Student: The target is a heavy-metal-associated domain-containing protein from Massilia: MIAKVDFEVIGEEKMHCGGCETRVRFSLGRMPGVQEVVASAKTQRIAVVITPELVTAEQILATLKIAGFEARILS

The starting antibody Fv, numbered sequentially along its heavy (H:) and light (L:) chains, is: VH: QVQLQESGPGLVKPSETLSLTCSISGVSIGSQYWSWIRQSPGKGLEWIGYIILLGLAVYNPSLKSRLTISVDTSKNQFSLKITSVTAADTAVYYCASDSIRGEPGLEYWGQGTPVTVSS VL: EIVLTQSPATLSVSPGGRASLSCRASQSVDSLVSWYQQKPGQAPRLVIYGDSNRATDISPRFSGSRSGTDFNLTISRMQSGDFAVYFCQQFDYQSSTFGQGTKLEIK

Backbone model:
Amino acid sequence: MIAKVDFEVIGEEKMHCGGCETRVRFSLGRMPGVQEVVASAKTQRIAVVITPELVTAEQILATLKIAGFEARILS
Amino acid sequence: QVQLQESGPGLVKPSETLSLTCSISGVSIGSQYWSWIRQSPGKGLEWIGYIILLGLAVYNPSLKSRLTISVDTSKNQFSLKITSVTAADTAVYYCASDSIRGEPGLEYWGQGTPVTVSS
Amino acid sequence: EIVLTQSPATLSVSPGGRASLSCRASQSVDSLVSWYQQKPGQAPRLVIYGDSNRATDISPRFSGSRSGTDFNLTISRMQSGDFAVYFCQQFDYQSSTFGQGTKLEIK
């Protein structure tokens, strides 16, 4: 099964450039059950494709926080 | 100062289970990907797998059916088990880690522990 | 499965010289490459990560670069401590492989 979850970076620490986008892609993409990550510094949005049996949106938020980004779930 | 140290038996009999532990100090266990790497004689380095604090592990597909990586936060340790070992599992085993915050690259390494699989 | 092929297998360089080590990936994927130095009896040491970022306390004489599926490590003004075996490693999100190594030896 596949699900798509969208996030918005909301804290003071924002993604500023392609390097931040790359860090987010690899921080999340290395989680078991994460299949695809698109991160945009322009919109501050992160779209993640997951196997929901393996990983939850809440676990993704926790990993983003460790990576230095506070975020909220959009859908 | 970050320190990683492997421990476990240096000799394991064929068909038995190899079991290793990595003790961690000087870094938050929740901040890293915790990896096992091995280096066999005549071969280069082989990535075995990693785990994050949430207990989520990723395994090398060629070994996956025999592998378990786990974390014990109360002891500040993570471990490796490989079942049904053969001579092909003889190697120096390393624990290593890299930051969840950064781009991948194994910054911290243990000294390595040799394991021989022999009757 | 991505194979990393390092070349040359052995590279001889005079002290003060310049070394260029090559690592080629078998496929073009969204990946990042790191480079490790290993001396006899020691664990590998990270020198470059994220294709081109120097690791902590690594001399600016080390630089990494990417062109497509080709990755390079360059060491300028070779010092005695730079002679070692070098490995590249790629991270393809949930998969990782190492190259077979290049031995960098004194000419």
């Amino acid at each position: 099964m596949i699900a798509k979850v969208d996030f918005e970076v909301i804290g003071e620490e924002k993604m500023h450039c392609g390097g931040c986008e790359t860090r987010v892609r690899f921080s999340l993409g290395r989680m078991p059950g994460v299949q695809e990550v698109v991160a945009s510094a322009k919109t501050q949005r992160i779209a993640v494709v997951i196997t929901p049996e393996l990983v939850t949106a809440e676990q993704i938020l926790a990993t983003l926080k460790i990576a230095g980004f506070e975020a909220r779930i959009l859908s | 100062q970050v320190q990683l140290q492997e421990s476990g038996p240096g000799l394991v009999k064929p068909s038995e289970t190899l079991s290793l532990t990595c003790s961690i100090s000087g870094v938050s266990i929740g901040s890293q990907y915790w990896s096992w790497i091995r280096q066999s004689p005549g071969k280069g380095l082989e990535w075995i797998g990693y785990i994050i604090l949430l207990g989520l592990a990723v395994y090398n597909p060629s070994l996956k059916s025999r592998l378990t990586i786990s974390v014990d936060t109360s002891k500040n340790q993570f471990s490796l088990k490989i079942t049904s070992v053969t001579a092909a599992d003889t190697a120096v085993y390393y624990c290593a880690s890299d930051s969840i915050r950064g781009e991948p690259g194994l910054e911290y390494w243990g000294q390595g522990t040799p394991v021989t699989v022999s009757s | 499965e991505i194979v990393l092929t390092q070349s040359p297998a052995t590279l001889s360089v005079s002290p003060g010289g310049r070394a260029s080590l090559s690592c080629r990936a078998s496929q073009s994927v969204d990946s990042l490459v790191s480079w490790y130095q290993q001396k006899p009896g020691q664990a590998p040491r990270l020198v470059i990560y994220g294709d081109s970022n120097r690791a902590t306390d690594i001399s600016p004489r080390f630089s990494g670069s990417r062109s497509g599926t080709d990755f390079n490590l360059t060491i300028s003004r070779m010092q005695s401590g730079d002679f070692a075996v070098y490995f590249c490693q790629q991270f393809d999100y949930q998969s990782s492989t190492f190259g077979q190594g290049t031995k960098l030896e004194i000419k």

Tutor: All structures and binding outcomes here are computed predictions, and none comes from an experiment.

Student: What happens with the swap of H:arginine 101 to leucine?

Tutor: Predicted binding is much weaker. In CDR-H3, H:Arg101 rests on target Ala67 and hydrogen bonds to that residue's backbone, while its own backbone bonds to target Arg23. Leucine lies against target Ile66 and Ala67 but makes neither bond, so nonpolar contact alone seems a poor substitute.

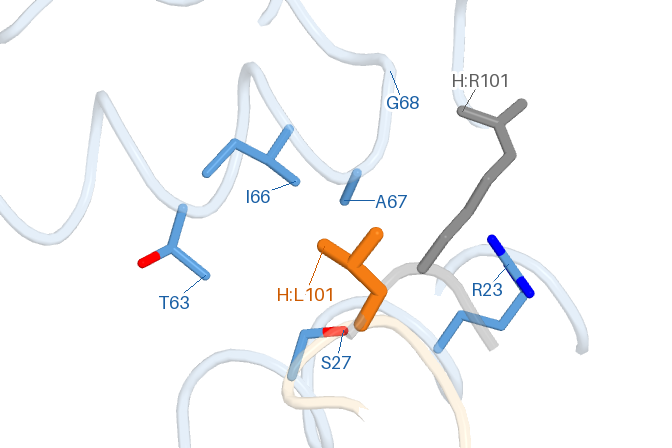
H:arginine 101 to leucine near target Arg23, Ile66 and Ala67, with the old side chain gray, the new one orange and the target blue. Here and below, any dashes link polar atoms that lie close in one sampled model; some don't hold up in repeat predictions, and the text doesn't count them.

Student: What about H:valine 58 and H:proline 104, both to glutamate?

Tutor: This mutant ranks far lower. H:Val58 in CDR-H2 normally meets target Pro32, and H:Pro104 in CDR-H3 meets target Phe26 and Arg30. Charges may suit these packing sites badly, but the mutant's placement is too uncertain to say what either glutamate does.

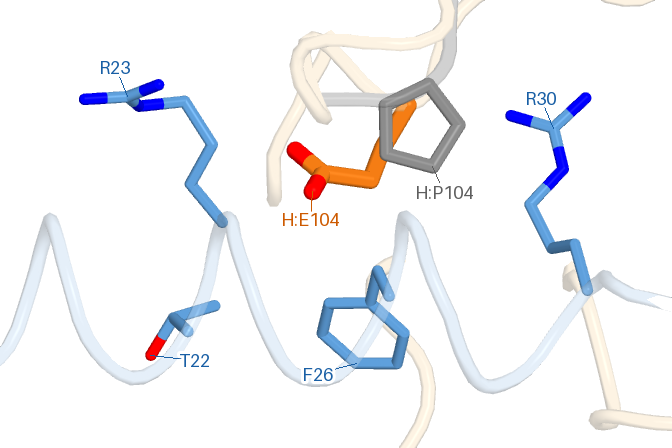
H:proline 104 to glutamate, with target Phe26 and Arg30.

Student: And H:isoleucine 100 to leucine?

Tutor: It is expected to hurt a great deal. H:Ile100 presses on target Ile66 and uses its backbone to hydrogen bond with target Ser27. Leucine loses both interactions and only grazes target Ser27 and Thr63, although H:Arg101 gains a bond to the target Ile66 backbone. Since the side chains are isomers, the position of the branch probably matters.

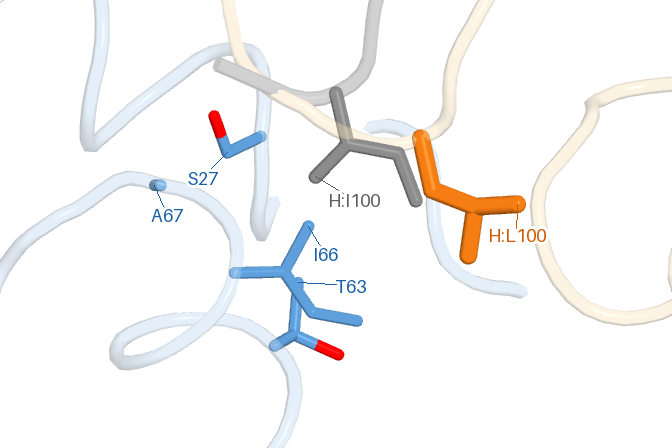
H:isoleucine 100 to leucine, with target Ser27, Thr63 and Ile66.

Student: How does H:serine 31 to leucine fare with H:isoleucine 100 to glutamine?

Tutor: Predicted binding is greatly reduced. H:Leu31 in CDR-H1 packs against target Ile66, which serine hardly reaches, but H:Gln100 only brushes that residue and loses the bond to target Ser27. H:Arg101 also comes off target Ala67. Losing isoleucine is a plausible cause, though the swaps are not separated.

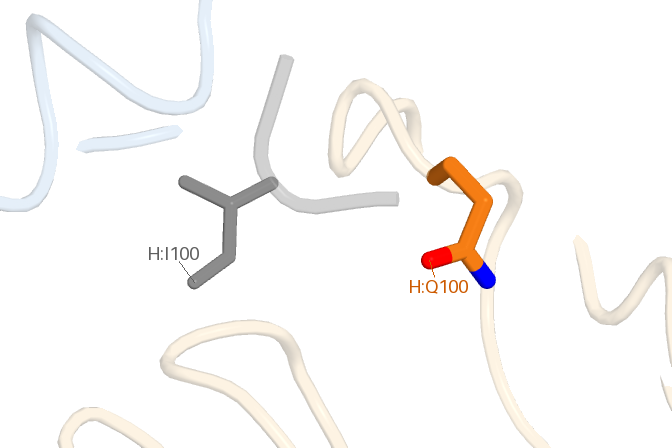
H:isoleucine 100 to glutamine, with the old binder overlaid on the new pose.

Student: Suppose we combine H:tyrosine 33 to glutamine, L:aspartate 30 to tyrosine and L:tyrosine 93 to asparagine?

Tutor: That ranks far below the baseline, which is still the starting design. H:Tyr33 bonds to the backbone of target Ser27 and lies against target Arg30, whereas glutamine meets target Ile66. In CDR-L1, L:Tyr30 cannot keep aspartate's salt bridge to target Arg25. In CDR-L3, L:Asn93 gives up tyrosine's packing across target Arg25, Phe26 and Gly29. Any of these losses could contribute.

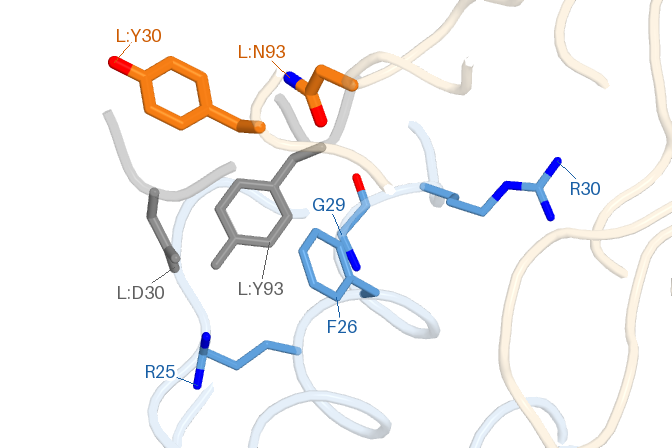
L:tyrosine 93 to asparagine and L:aspartate 30 to tyrosine, with target Arg25, Phe26 and Gly29.

Student: What does H:glutamate 103 to leucine do?

Tutor: Predicted binding is improved, and this mutant becomes the baseline. The CDR-H3 glutamate lies against target Arg23 without forming a salt bridge. Leucine keeps that contact and adds target Thr22. The site appears to favor a nonpolar group against the carbon portions of those polar residues.

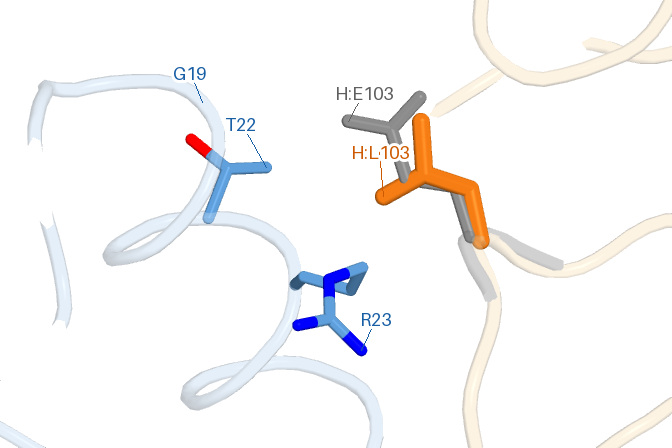
H:glutamate 103 to leucine, with target Thr22 and Arg23.

Student: And H:leucine 54 to phenylalanine with H:aspartate 98 to glutamate?

Tutor: Predicted binding is essentially unchanged, so the baseline stays. In CDR-H2, the larger H:Phe54 keeps contact with target Gln59 and also reaches target Ala62. In CDR-H3, H:Glu98 preserves the salt bridge to target Arg30 and adds packing there. The extra contacts bring no evident net gain.

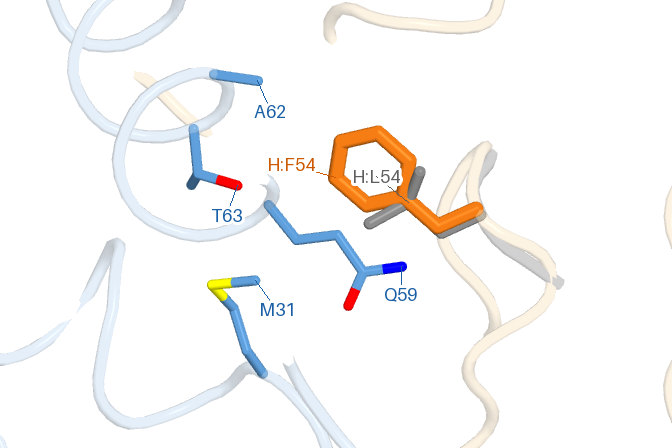
H:leucine 54 to phenylalanine, with target Gln59 and Ala62.

Student: What if H:leucine 54 to phenylalanine comes with H:isoleucine 52 to leucine?

Tutor: This pair ranks higher, and both swaps enter the baseline. H:Phe54 again spans target Gln59 and Ala62. H:Leu52 skims target Met31, as isoleucine does, and now target Pro32 too. It might help the ring settle, but such faint contacts do not explain the difference, and neither swap can take sole credit.

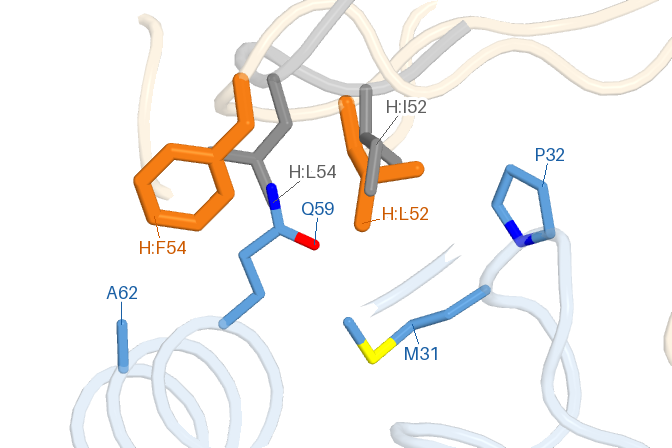
H:leucine 54 to phenylalanine and H:isoleucine 52 to leucine, with target Met31, Pro32, Gln59 and Ala62.

Student: How about H:leucine 52 to serine plus H:arginine 101 to phenylalanine?

Tutor: Predicted binding is weaker. In this baseline, H:Arg101 forms a salt bridge with target Glu13 as well as engaging target Ala67. Phenylalanine removes a positive charge from beside target Arg23, but keeps only the backbone bond to that residue. H:Ser52 meets target Pro32, while H:Phe54 leaves target Ala62. The result fits a role for arginine's polar contacts without isolating it.

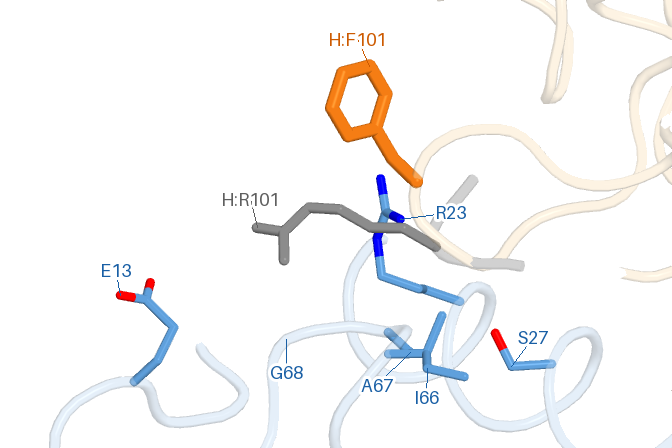
H:arginine 101 to phenylalanine, with target Glu13, Arg23 and Ala67.

Student: What comes of H:serine 31 to threonine with L:aspartate 30 to asparagine?

Tutor: The mutant ranks about level with the baseline, and neither swap is kept. Threonine, with its extra methyl group, makes fuller contact with target Ile66. Neutral L:Asn30 loses the salt bridge to target Arg25 and just grazes target Phe26. The effects could be small, or could cancel.

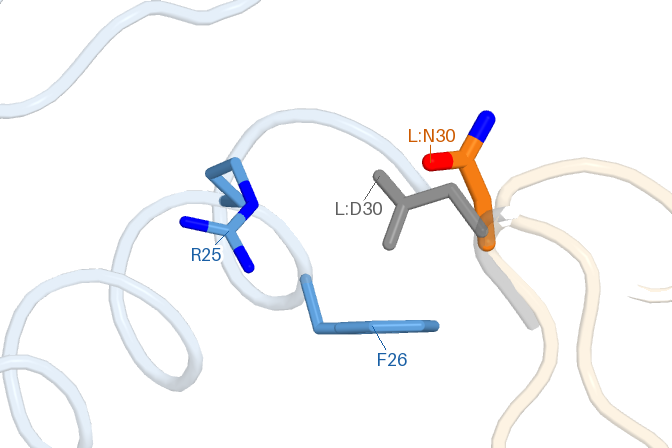
L:aspartate 30 to asparagine, with target Arg25 and Phe26.

Student: And H:leucine 52 to phenylalanine with L:tyrosine 93 to asparagine?

Tutor: Together they are expected to hurt. H:Phe52 gains packing against target Met31, but the short L:Asn93 makes only glancing contacts in place of tyrosine's cover over target Arg25, Phe26 and Gly29. Target Arg25 also loses its hydrogen bond with that tyrosine and its salt bridge with L:Asp30. Both mutants carrying L:Asn93 rank lower, which suggests the ring is useful, although each includes other swaps.

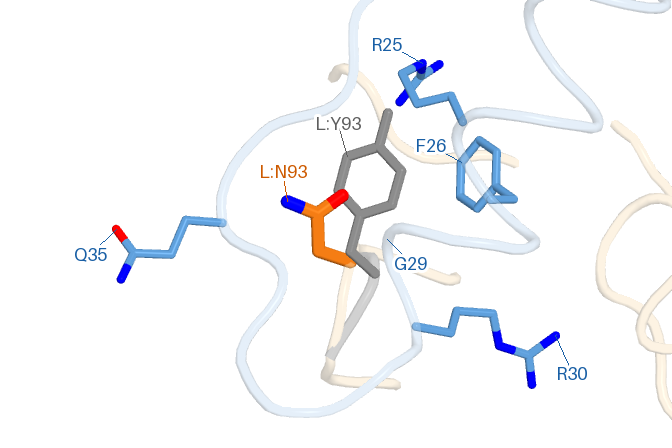
L:tyrosine 93 to asparagine, with target Arg25, Phe26, Gly29 and Gln35.

Student: What about H:tyrosine 33 to leucine, H:isoleucine 100 to phenylalanine and L:glutamine 94 to lysine together?

Tutor: Predicted binding is sharply reduced. H:Leu33 loses the bond to target Ser27 and scarcely reaches target Arg30, while H:Phe100 finds no lasting contact. In CDR-L3, L:Gln94 hydrogen bonds to the backbone of target Gly29, Met31 and Val34, and lysine drops the bond to target Met31. H:Arg101 also loses its salt bridge and its packing against target Ala67. The damage may come from several places.

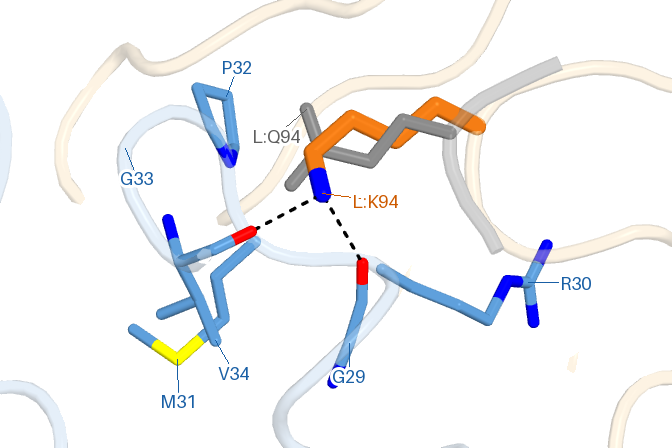
L:glutamine 94 to lysine, with target Gly29, Met31 and Val34.

Student: What does L:aspartate 30 to asparagine do alone?

Tutor: It leaves predicted binding about the same, and the baseline keeps aspartate. Target Arg25 loses both the salt bridge and its hydrogen bond with L:Tyr93, so these links seem dispensable, perhaps because water can replace them. Since the outcome is similar with or without H:Thr31, that earlier swap also appears to matter little.

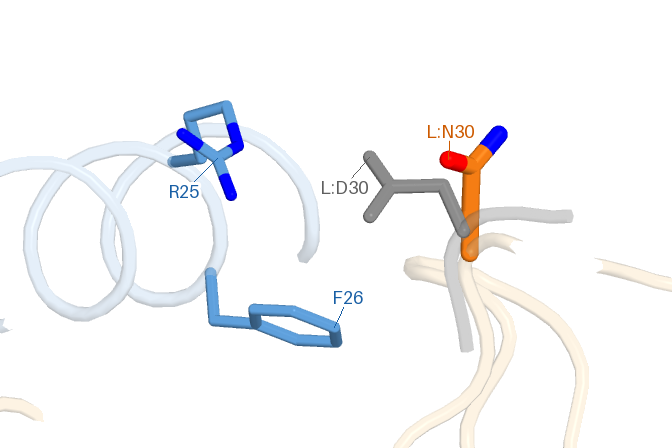
L:aspartate 30 to asparagine, beside target Arg25 and Phe26.

Student: How does a mutant fare with H:tyrosine 33 to phenylalanine, H:alanine 57 to threonine and L:aspartate 92 to tyrosine?

Tutor: Its predicted binding is stronger, and all three swaps join the baseline. Lacking the hydroxyl, H:Phe33 trades the hydrogen bond to target Ser27 for packing and stays against target Arg30. H:Thr57 only skims target Pro32, like alanine, and neither L:Asp92 nor L:Tyr92 holds a steady contact. Nearby, L:Phe91 gains target Phe26, and L:Tyr93 shifts from target Arg25 and Phe26 to strand residues Gln35 and Glu36 of the target. A rearranged CDR-L3 may contribute, but no single swap can be credited.

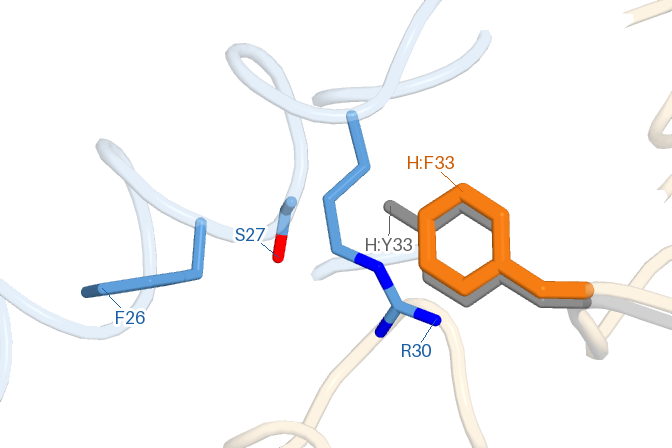
H:tyrosine 33 to phenylalanine, with target Phe26, Ser27 and Arg30.

Student: And H:phenylalanine 54 and H:leucine 56 both to tryptophan, with L:aspartate 30 to isoleucine?

Tutor: The combination ranks lower. H:Trp56 adds target Met31 to leucine's contacts with target Pro32 and Gln59, and L:Ile30 engages target Arg25, which aspartate now hardly reaches. H:Trp54, however, loses its hold on target Gln59 and Ala62. Two bulky rings so close together may be more than CDR-H2 can fit against this surface.

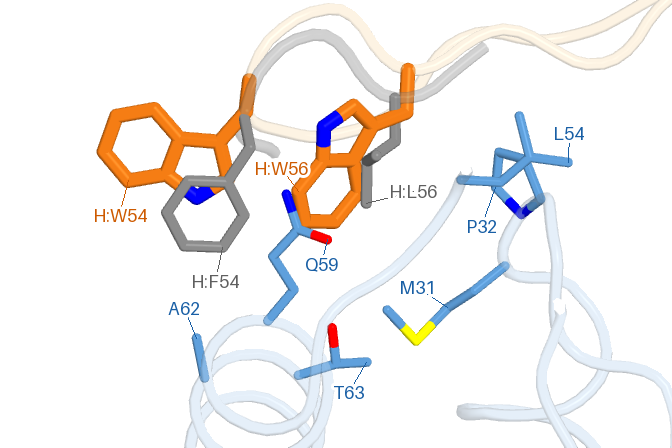
H:leucine 56 to tryptophan and H:phenylalanine 54 to tryptophan, with target Met31, Pro32, Gln59 and Ala62.

Student: What happens on changing both H:phenylalanine 54 and H:isoleucine 100 to histidine?

Tutor: That is expected to hurt badly. Neither histidine stays in contact, so the packing against target Gln59, Ala62 and Ile66 from these positions goes, along with the bond to target Ser27. Their neighbors suffer too, with H:Leu53 losing its packing against target Ile66 and H:Arg101 against target Ala67. A polar ring probably suits one or both sites poorly.

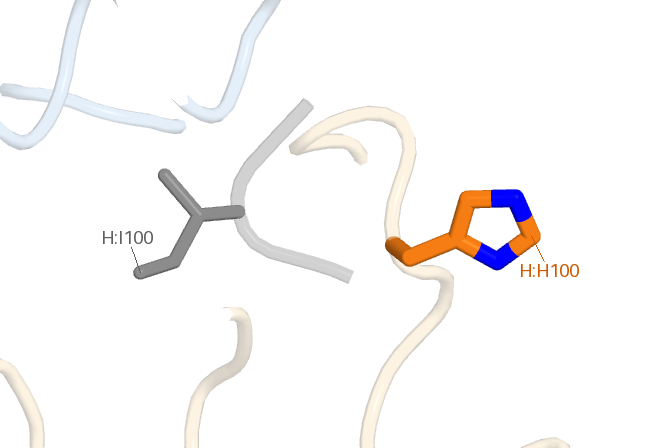
H:isoleucine 100 to histidine, with the old binder overlaid on the new pose.

Student: Suppose we take H:tyrosine 50 to proline, H:threonine 57 to phenylalanine and H:aspartate 98 to glutamine?

Tutor: Predicted binding is far weaker. Target Arg30 loses the packing and hydrogen bond supplied by H:Tyr50, as well as its salt bridge, since neutral H:Gln98 lies against target Phe26 instead. H:Phe57 merely brushes target Pro32. Stripping these partners from target Arg30 is a likely cause, and proline may also distort CDR-H2, where other contacts fall away.

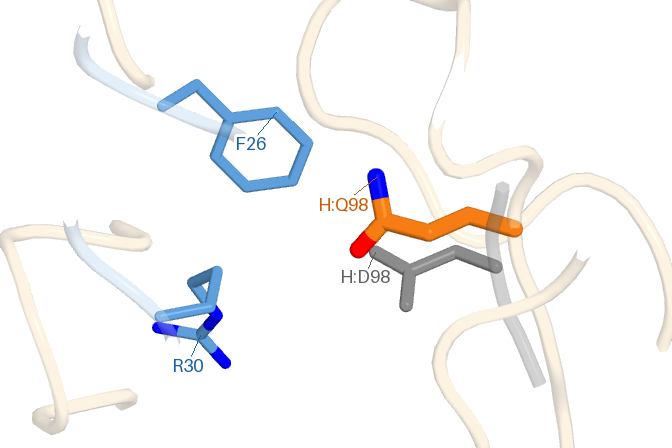
H:aspartate 98 to glutamine, with target Phe26 and Arg30.

Student: How about H:arginine 101 to lysine with H:leucine 103 to asparagine?

Tutor: This mutant ranks below the baseline. Lysine keeps the positive charge and still rests on target Ala67, but misses the hydrogen bond to its backbone. Polar H:Asn103 lets go of target Thr22 and Arg23. Either loss could matter, in keeping with the single swaps at these positions.

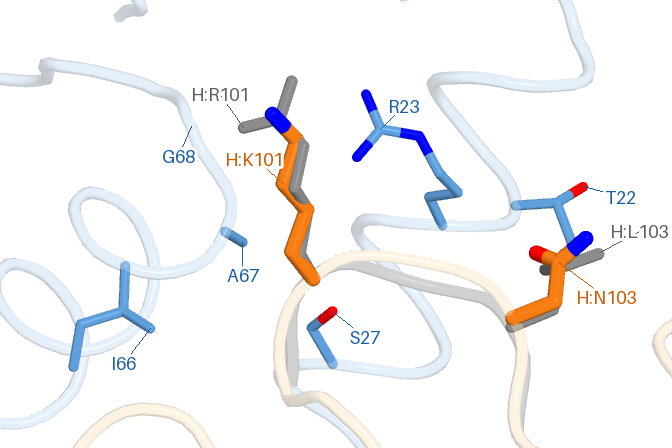
H:arginine 101 to lysine and H:leucine 103 to asparagine, with target Thr22, Arg23 and Ala67.

Student: Which design is best overall?

Tutor: It is the baseline carrying H:Phe33, H:Leu52, H:Phe54, H:Thr57, H:Leu103 and L:Tyr92. It ranks far higher than the start, and its interface is predicted with confidence. Its sequence is: VH: QVQLQESGPGLVKPSETLSLTCSISGVSIGSQFWSWIRQSPGKGLEWIGYILLFGLTVYNPSLKSRLTISVDTSKNQFSLKITSVTAADTAVYYCASDSIRGLPGLEYWGQGTPVTVSS VL: EIVLTQSPATLSVSPGGRASLSCRASQSVDSLVSWYQQKPGQAPRLVIYGDSNRATDISPRFSGSRSGTDFNLTISRMQSGDFAVYFCQQFYYQSSTFGQGTKLEIK

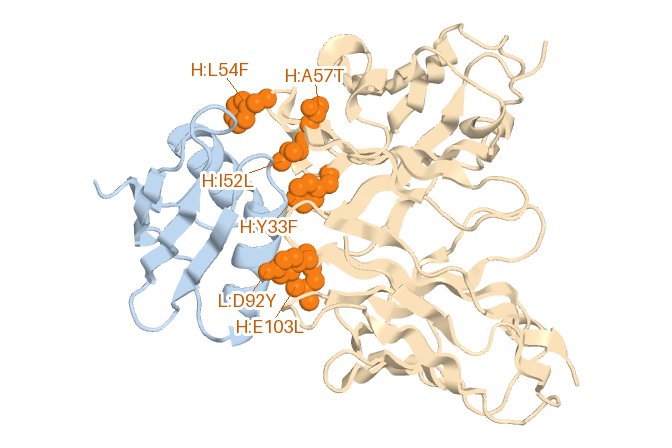
The whole final complex, with the target pale blue, the binder pale orange and the side chains that differ from the start as orange spheres.

Student: So what does this target want from a binder?

Tutor: The predictions favor surrounding target Arg30 with the rings of H:Phe33, H:Tyr50, H:Pro104 and L:Phe91, and pairing it with an acid such as H:Asp98. At target Ile66 and Ala67, they favor the branched shape of H:Ile100 and the hydrogen bonding of H:Arg101, where even a lone swap to leucine is very costly. Against target Thr22 and Arg23, nonpolar H:Leu103 is the one gain traceable to a single swap.

With less certainty, since the swaps come in groups, they favor H:Phe54 against target Gln59 and Ala62, moderately sized nonpolar side chains around target Pro32, the ring of L:Tyr93, and the amide of L:Gln94 bonding to the target backbone. The salt bridge to target Arg25 looks optional. The predictions argue against replacing H:Ile100 or H:Arg101, removing the partners of target Arg30, crowding CDR-H2 with tryptophans, or putting polar groups at the nonpolar packing positions.